Side-chain changes in an antibody Fv designed against a CsbD family protein

The starting design was an antibody Fv modelled against a CsbD family protein, with both of its chains at the interface. All structures and binding effects described here were computed, and none was measured.

Target sequence: MNWDKIEGNWKQMKGDVKTRWGKLTDDQLDVIDGKREKLAGQLQESYGIGREEAEQQIKEFEDSSR

Starting design: VH: EVQLVESGGGLVKPGGSLRLSCAASGFTFSDYWMNWVRQAPGKGLEWVGRINKKRFGAPTDYAAPVKGRFTISRDDSKNTLYLQMNSLKSEDTAVYYCTTGDFSDDEGYGKDYWGQGTLVTVSS VL: QSVLTQPPSVSGAPGQRVTISCTGSSSNIGAGLFVYWYQQLPGTAPKLIIYGNNKRPSGVPDRFSASKSGPSASLAITGLQAEDEADYYCQSLDLGLGGVWVFGTGTKVTVL

In silico complex, binder last:
Amino acid sequence: MNWDKIEGNWKQMKGDVKTRWGKLTDDQLDVIDGKREKLAGQLQESYGIGREEAEQQIKEFEDSSR
Amino acid sequence: EVQLVESGGGLVKPGGSLRLSCAASGFTFSDYWMNWVRQAPGKGLEWVGRINKKRFGAPTDYAAPVKGRFTISRDDSKNTLYLQMNSLKSEDTAVYYCTTGDFSDDEGYGKDYWGQGTLVTVSS
Amino acid sequence: QSVLTQPPSVSGAPGQRVTISCTGSSSNIGAGLFVYWYQQLPGTAPKLIIYGNNKRPSGVPDRFSASKSGPSASLAITGLQAEDEADYYCQSLDLGLGGVWVFGTGTKVTVL
Repeated sequence: MNWDKIEGNWKQMKGDVKTRWGKLTDDQLDVIDGKREKLAGQLQESYGIGREEAEQQIKEFEDSSR
Repeated sequence: EVQLVESGGGLVKPGGSLRLSCAASGFTFSDYWMNWVRQAPGKGLEWVGRINKKRFGAPTDYAAPVKGRFTISRDDSKNTLYLQMNSLKSEDTAVYYCTTGDFSDDEGYGKDYWGQGTLVTVSS
Repeated sequence: QSVLTQPPSVSGAPGQRVTISCTGSSSNIGAGLFVYWYQQLPGTAPKLIIYGNNKRPSGVPDRFSASKSGPSASLAITGLQAEDEADYYCQSLDLGLGGVWVFGTGTKVTVL
């Protein structure tokens, strides 16, 4: 599934996002609102990882999504 | 020049307490996550815990063996990281390092800084 | 508590190639988290020699290289030199433990 589809289906995808990244809160997911750039920033902040690693994490999620 | 200098290690009996300090210089301390890593004599590296930036409320994470006994804090006005160790056990005997880890956000910048370590010995 | 598994030791003669494996799990390397490699010379603090799976910090010789495949990673040292005799650790983030660091068990490299 590409990110445009994930963004357009964000309310249904939030559960899968929380399962993969358990440090993310419901309030943070609401602020992210399906925006890839906001998710990357939140992963960096919550996990202490660099931007490239956060982007790779999102790509893995995108590739594994239905 | 970046420096991290640990202090406060020493000999302590089981059940005792110690507070380690890590004095930082040469970078903007408030912009960094900070980590504690320990190494028992002749053994491998073991992550102890981490503290995030003050602007995010300085949340902490701990390795299971130390959770509830160790507390990480930071004082950004003094550029100092702390590790409060309570209820010490013999298995806590180790050299304790403070480290930034890799703090590069950009490709081509792999930088880490480590202190020299401070030895904590927990023995009767 | 998750651990990345490494061989306890490897050895080679000067000029030879050695490799060090690092096997993780589906919650760390297998989840796509980056692998970092540290060199620890005797009596010193660890030093980062590989970041971002396969990138070298400034000042690290190009005879150090690394790769990652699935839940496993590998560090290679070519043109082995006496100063490469050290302990080597892989490291990754682990999502299953709340985003903590996990280190490999460590590998002693001996130059014969």

Residues are numbered sequentially along each chain, without an antibody numbering scheme. Binder residues are marked VH or VL, and unmarked residues belong to the target.

On the heavy chain, VH W33 rested against E45 and G48, and VH F56 against E45. VH N52 and VH R50 hydrogen-bonded to the backbone of E45 and Y47, respectively. VH D61 formed a salt bridge with K23, which also lay near the like charge of VH R50. On the light chain, VL F34 covered the helical residues E52, E53 and Q56, flanked by a hydrogen bond from VL Y36 to E53 and a salt bridge from VL K55 to E52. VL L33 lay against Q57, VL L93 against Y47, and VL L95 against W21 and Y47.

The first round introduced VH G108T in CDR-H3, and the variant was predicted to bind better than the starting design. Neither residue made a steady target contact, but backbone hydrogen bonds appeared nearby, from VH F103 to G48 and G50 and from VH S104 to Q44. Threonine is less flexible than glycine and may have steadied the loop. This variant became the current lead.

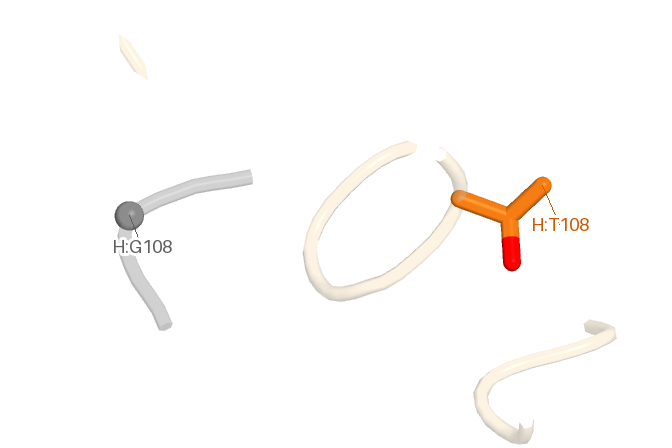
VH G108T, with the old binder laid onto the new pose and no target residue near enough to draw; close-ups show old side chains in gray, new ones in orange and target residues in blue. In every panel, a dashed line is a polar contact in that particular model; the text goes by what most predictions agree on, which may be fewer bonds.

Round 2 combined VH F56N, VH D102N, VL F34H and VL G99R, which together greatly hurt predicted binding. The variant could not be placed on the target with confidence. It had lost the phenylalanines that lay against E45 and against E52, E53 and Q56, whereas VH D102 had only grazed G48, and VL G99 only K23 and Y47. Lost aromatic packing is a plausible cause, but no single change could be blamed.

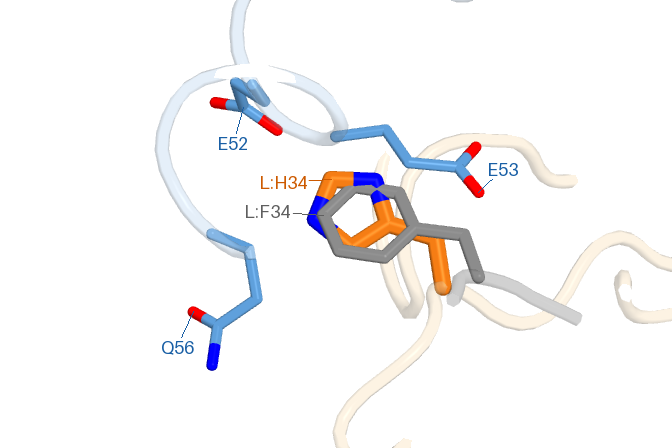
VL F34H with target residues E52, E53 and Q56.

When VL L95V was made in CDR-L3 in round 3, predicted affinity fell sharply. In the current lead the leucine only brushed R20, W21, Y47 and Q57, yet valine left no reliable binding pose. Valine is also hydrophobic but is shorter and branches closer to the backbone, so reach or shape probably mattered.

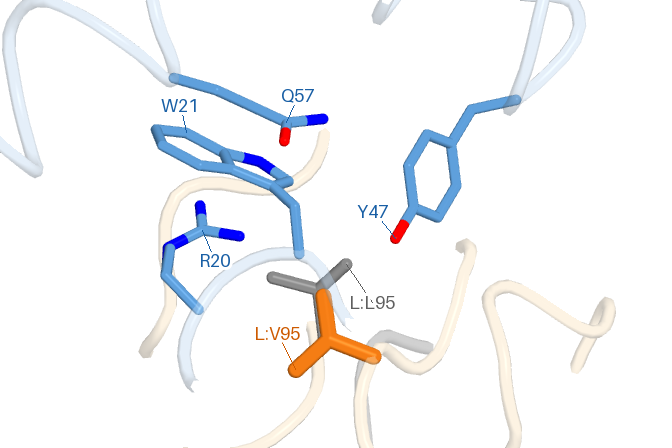
VL L95V with target residues R20, W21, Y47 and Q57.

In round 4, VL G98Q weakened modelled binding. The glycine had lain at the fringe of K23 and Y47, and glutamine added only a glancing contact with G22. The backbone hydrogen bond between VH F103 and G48 disappeared, although these small differences did not clearly explain the decline.

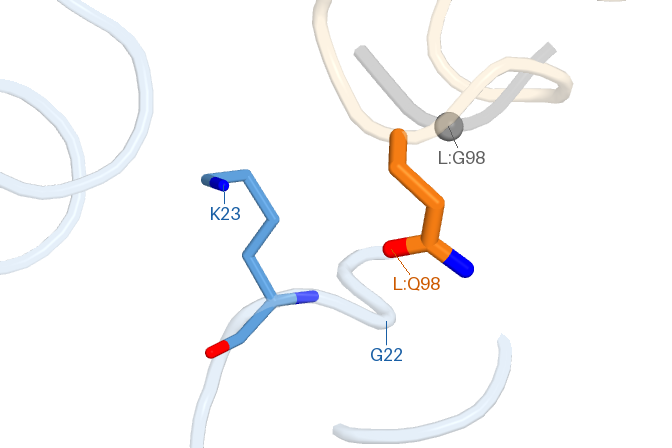
VL G98Q with target residues G22 and K23.

Relative to the current lead, VH S104T in round 5 gave an equivalent predicted binder. Threonine kept the backbone hydrogen bond to Q44 and the contact with G48, but no longer packed against Q44. The bond between VH F103 and G48 was lost here too, suggesting that it was dispensable. The serine was retained.

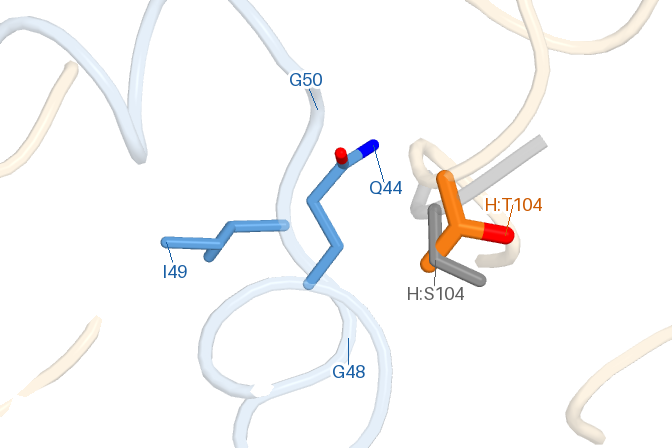
VH S104T with target residues Q44, G48, I49 and G50.

Round 6 tested VL F34D in CDR-L1, which was predicted to bind far worse than the current lead. Phenylalanine had spread across E52, E53 and Q56, with a backbone hydrogen bond to E53, and the aspartate variant had no dependable pose. The likely costs were the loss of a broad packing surface and the addition of negative charge beside the glutamates.

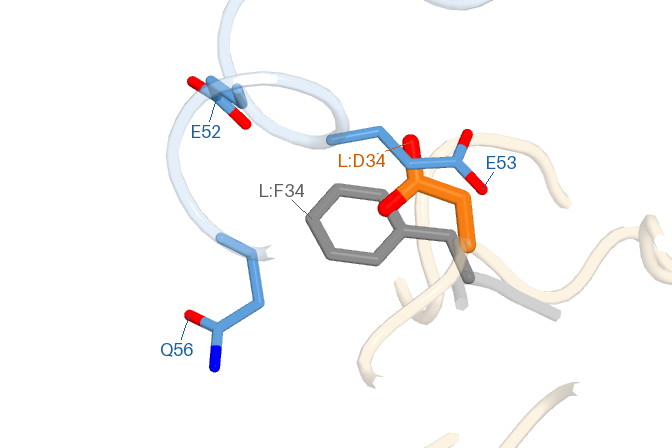
VL F34D, laid onto the earlier design's pose, with target residues E52, E53 and Q56.

The VL L33S change of round 7 helped predicted binding. Leucine had simply rested against Q57, whereas serine hydrogen-bonded to it, suggesting that a small polar residue better suited this amide. VL L95 also settled against Q57. VL A31 lost its backbone hydrogen bonds to R20 and Q57, and VL L93 its contact with I49, but the balance was favorable and the variant became the current lead.

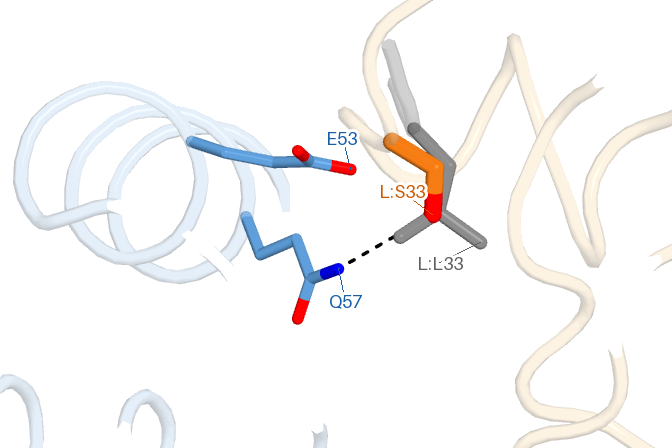
VL L33S with target residues E53 and Q57.

When VL L95A was introduced in round 8, computed affinity dropped steeply. By then the leucine was seated against R20, W21, Y47 and Q57, of which alanine only grazed R20. VL L93 also left Y47 for I49, and a restored bond from VL A31 to R20 did not compensate. Together with the valine result, this implied that the site needed leucine's length.

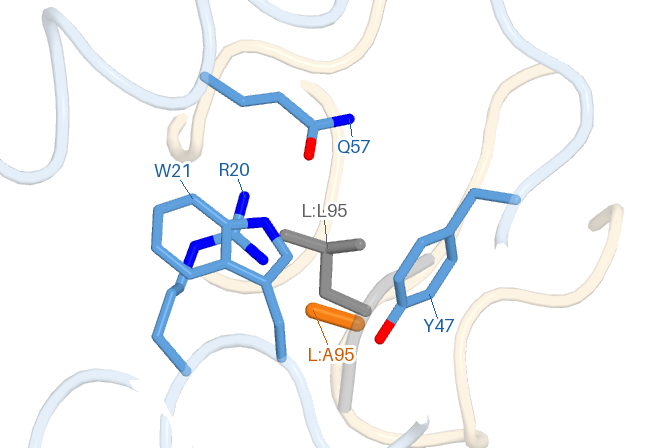
VL L95A with target residues R20, W21, Y47 and Q57.

With VH S104L in round 9, modelled binding stayed about the same. Leucine packed against Q44 but gave up serine's backbone hydrogen bond to that residue and its contact with G48. As with threonine, the position appeared tolerant, and the change was not kept.

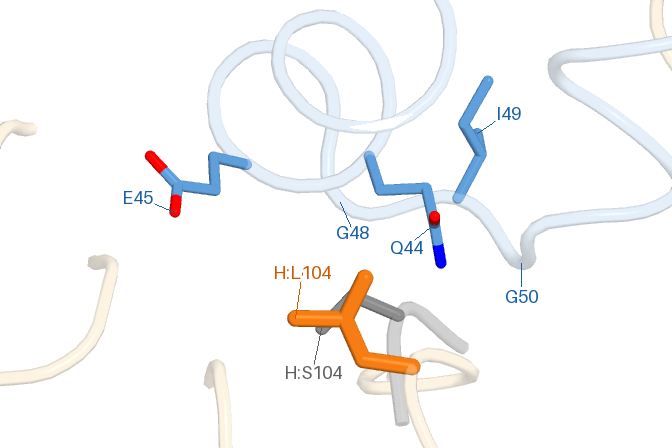
VH S104L with target residues Q44, E45, G48, I49 and G50.

Relative to the current lead, the round 10 combination of VH S104F, VL Y36K, VL K55N and VL L93R made a much poorer predicted binder. Its placement on the target was uncertain. The replaced residues had engaged Q44 and G48, E53, E52 and Y47, respectively. Exchanging a hydrophobic leucine for a charged arginine beside Y47 may have been costly, but the effects could not be separated.

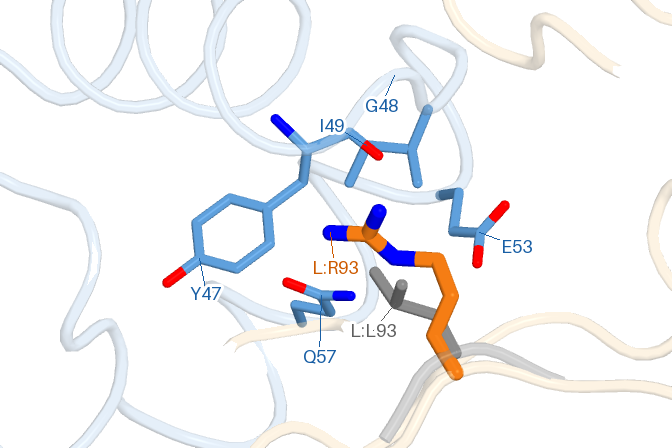
VL L93R, laid onto the earlier design's pose, with target residues Y47, G48, I49, E53 and Q57.

Round 11 tested VH E107R, which was predicted to bind no differently from the current lead. Neither glutamate nor arginine held a steady contact with the target, which probably explains why reversing the charge had so little effect. The current lead stood.

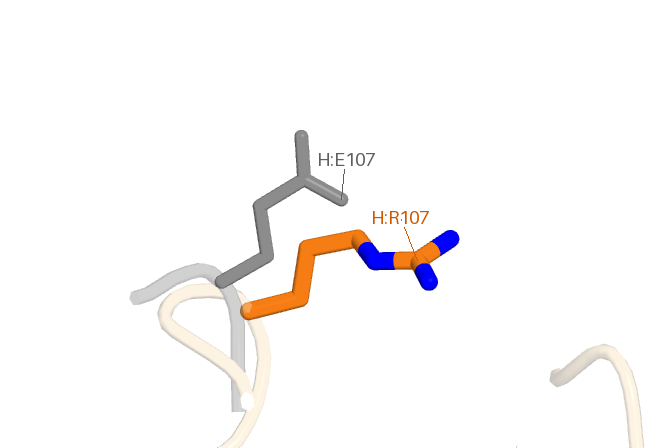
VH E107R, with no target residue close enough to be drawn.

The VH W33I change in CDR-H1, in round 12, was neutral for predicted binding. Tryptophan had covered S46, Y47 and G48 in the current lead, while isoleucine reached only G48. The large ring thus seemed to contribute little overall, and the current lead was unchanged.

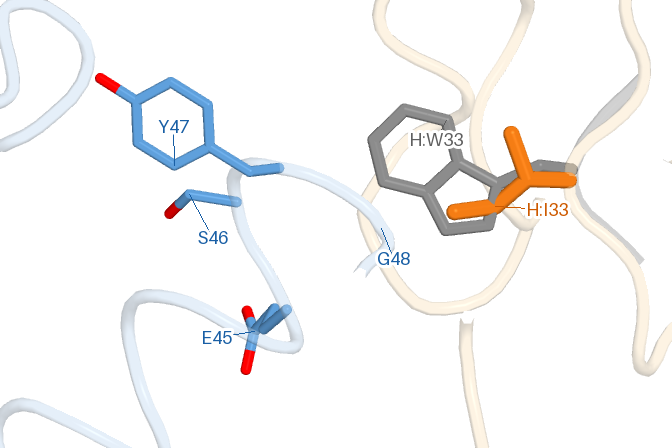
VH W33I with target residues E45, S46, Y47 and G48.

When VH W33I, VH G101K, VH E107R and VH G110S were made together in round 13, predicted affinity rose. VH I33 only skimmed G48, and VH positions 101 and 110 had no steady contact before or after, but CDR-H3 engaged the target more extensively. VH R107 now lay against R51 and E52 and formed backbone-to-backbone hydrogen bonds with them, despite the like charge of R51. The backbone of VH D106 bonded to Q44 and R51, and VH Y109 bonded to the backbone of I49, while VL Y36 lost its bond to E53.

Since VH W33I and VH E107R had each been neutral alone, replacing the glycines may have reshaped the loop, although neither of those changes was tested separately. All four changes were carried forward in the new current lead.

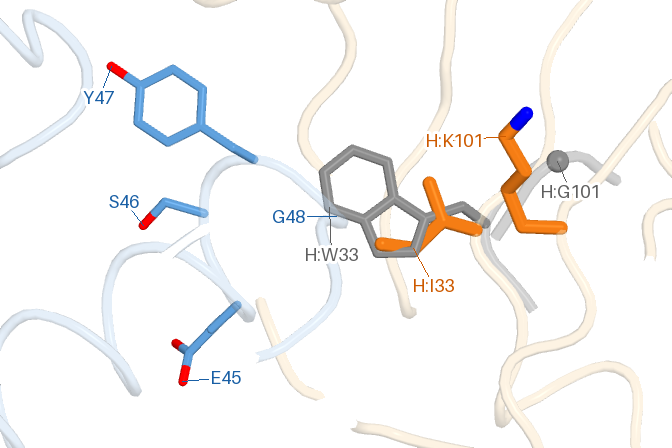
VH W33I and VH G101K with target residues E45, S46, Y47 and G48.

With VH I33Y in round 14, binding was expected to remain about the same. Tyrosine extended well beyond isoleucine's faint contact with G48, lying against E45 and G48 and hydrogen-bonding to the backbone of Q44 and E45. The contacts did not explain why this brought no gain, and isoleucine was retained.

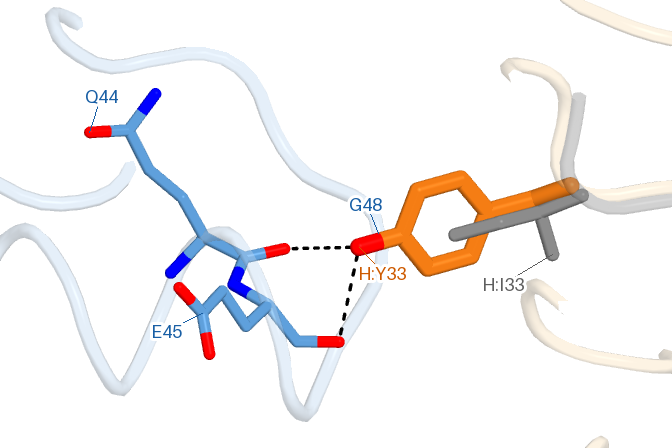
VH I33Y with target residues Q44, E45 and G48.

Relative to the current lead, VH Y109I in round 15 gave a comparable predicted binder. Isoleucine preserved the packing against I49 and G50 but could not make tyrosine's hydrogen bonds to their backbone. New contacts may have offset this, as VH F103 met G48, VH T108 bonded to E52 and VL Y36 regained E53. The change was not adopted.

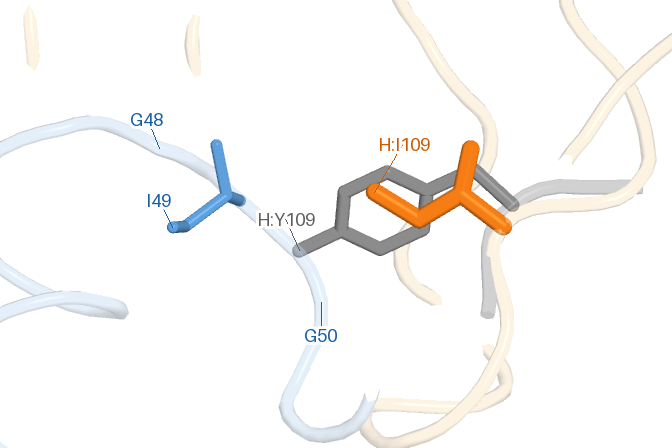
VH Y109I with target residues G48, I49 and G50.

Round 16 tested VL F34K, which was predicted to bind worse than the current lead. Lysine kept the contacts with E52 and E53, including the backbone hydrogen bond, but lost Q56 and formed no salt bridge. The bonds from VH R107 to R51 and from VH Y109 to I49 also disappeared. With both aspartate and lysine unfavorable, the ring's broad surface appeared to matter more than complementary charge.

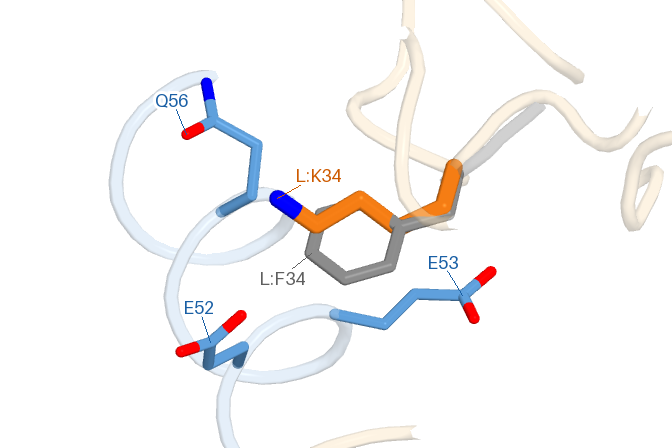
VL F34K with target residues E52, E53 and Q56.

The VH T108I change of round 17 was neutral for predicted binding. Isoleucine packed against E52, which threonine had only brushed, but the salt bridge from VL K55 to E52 was lost. The two effects may have cancelled, and threonine was kept.

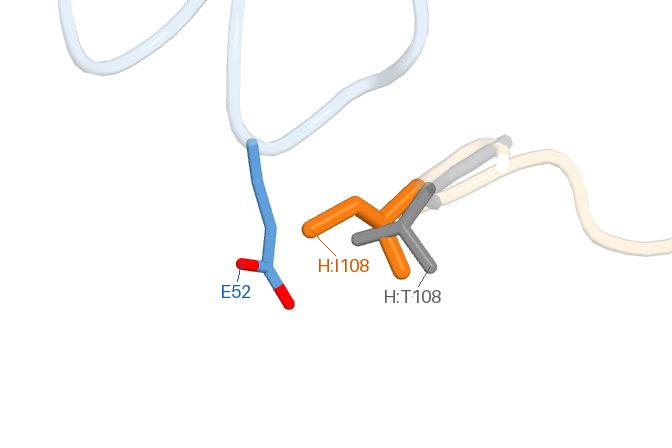
VH T108I with target residue E52.

The best design overall was that of round 13, carrying VH W33I, G101K, G108T, E107R and G110S together with VL L33S. It had a confidently modelled interface and was predicted to bind far better than the starting design.

Final design: VH: EVQLVESGGGLVKPGGSLRLSCAASGFTFSDYIMNWVRQAPGKGLEWVGRINKKRFGAPTDYAAPVKGRFTISRDDSKNTLYLQMNSLKSEDTAVYYCTTKDFSDDRTYSKDYWGQGTLVTVSS VL: QSVLTQPPSVSGAPGQRVTISCTGSSSNIGAGSFVYWYQQLPGTAPKLIIYGNNKRPSGVPDRFSASKSGPSASLAITGLQAEDEADYYCQSLDLGLGGVWVFGTGTKVTVL

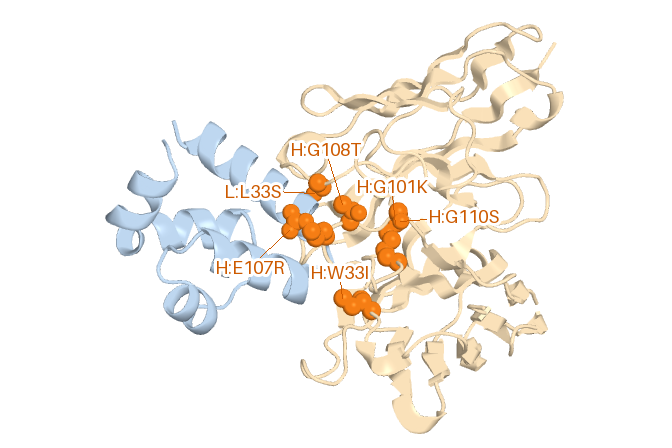
The whole final complex, with the target in pale blue, the binder in pale orange and side chains that differ from the start as orange spheres.

Taken together, the predictions favored an interface anchored by VL L95, whose long hydrophobic side chain reached R20, W21, Y47 and Q57, and by VL F34, whose aromatic ring covered E52, E53 and Q56. They also favored a small hydrogen-bonding residue at VL 33 facing Q57, and a CDR-H3 with fewer glycines that bonded to the target backbone from I49 to E52. VH N52 and VH F56 at E45, VH D61 at K23 and VL L93 at Y47 persisted, although their individual contributions were not isolated. VH positions 33 and 104 tolerated varied side chains, and isoleucine could stand in at VH 108 or VH 109. The changes to avoid, by these predictions, were shortening VL L95, placing either charge at VL 34 and replacing VL G98 with glutamine.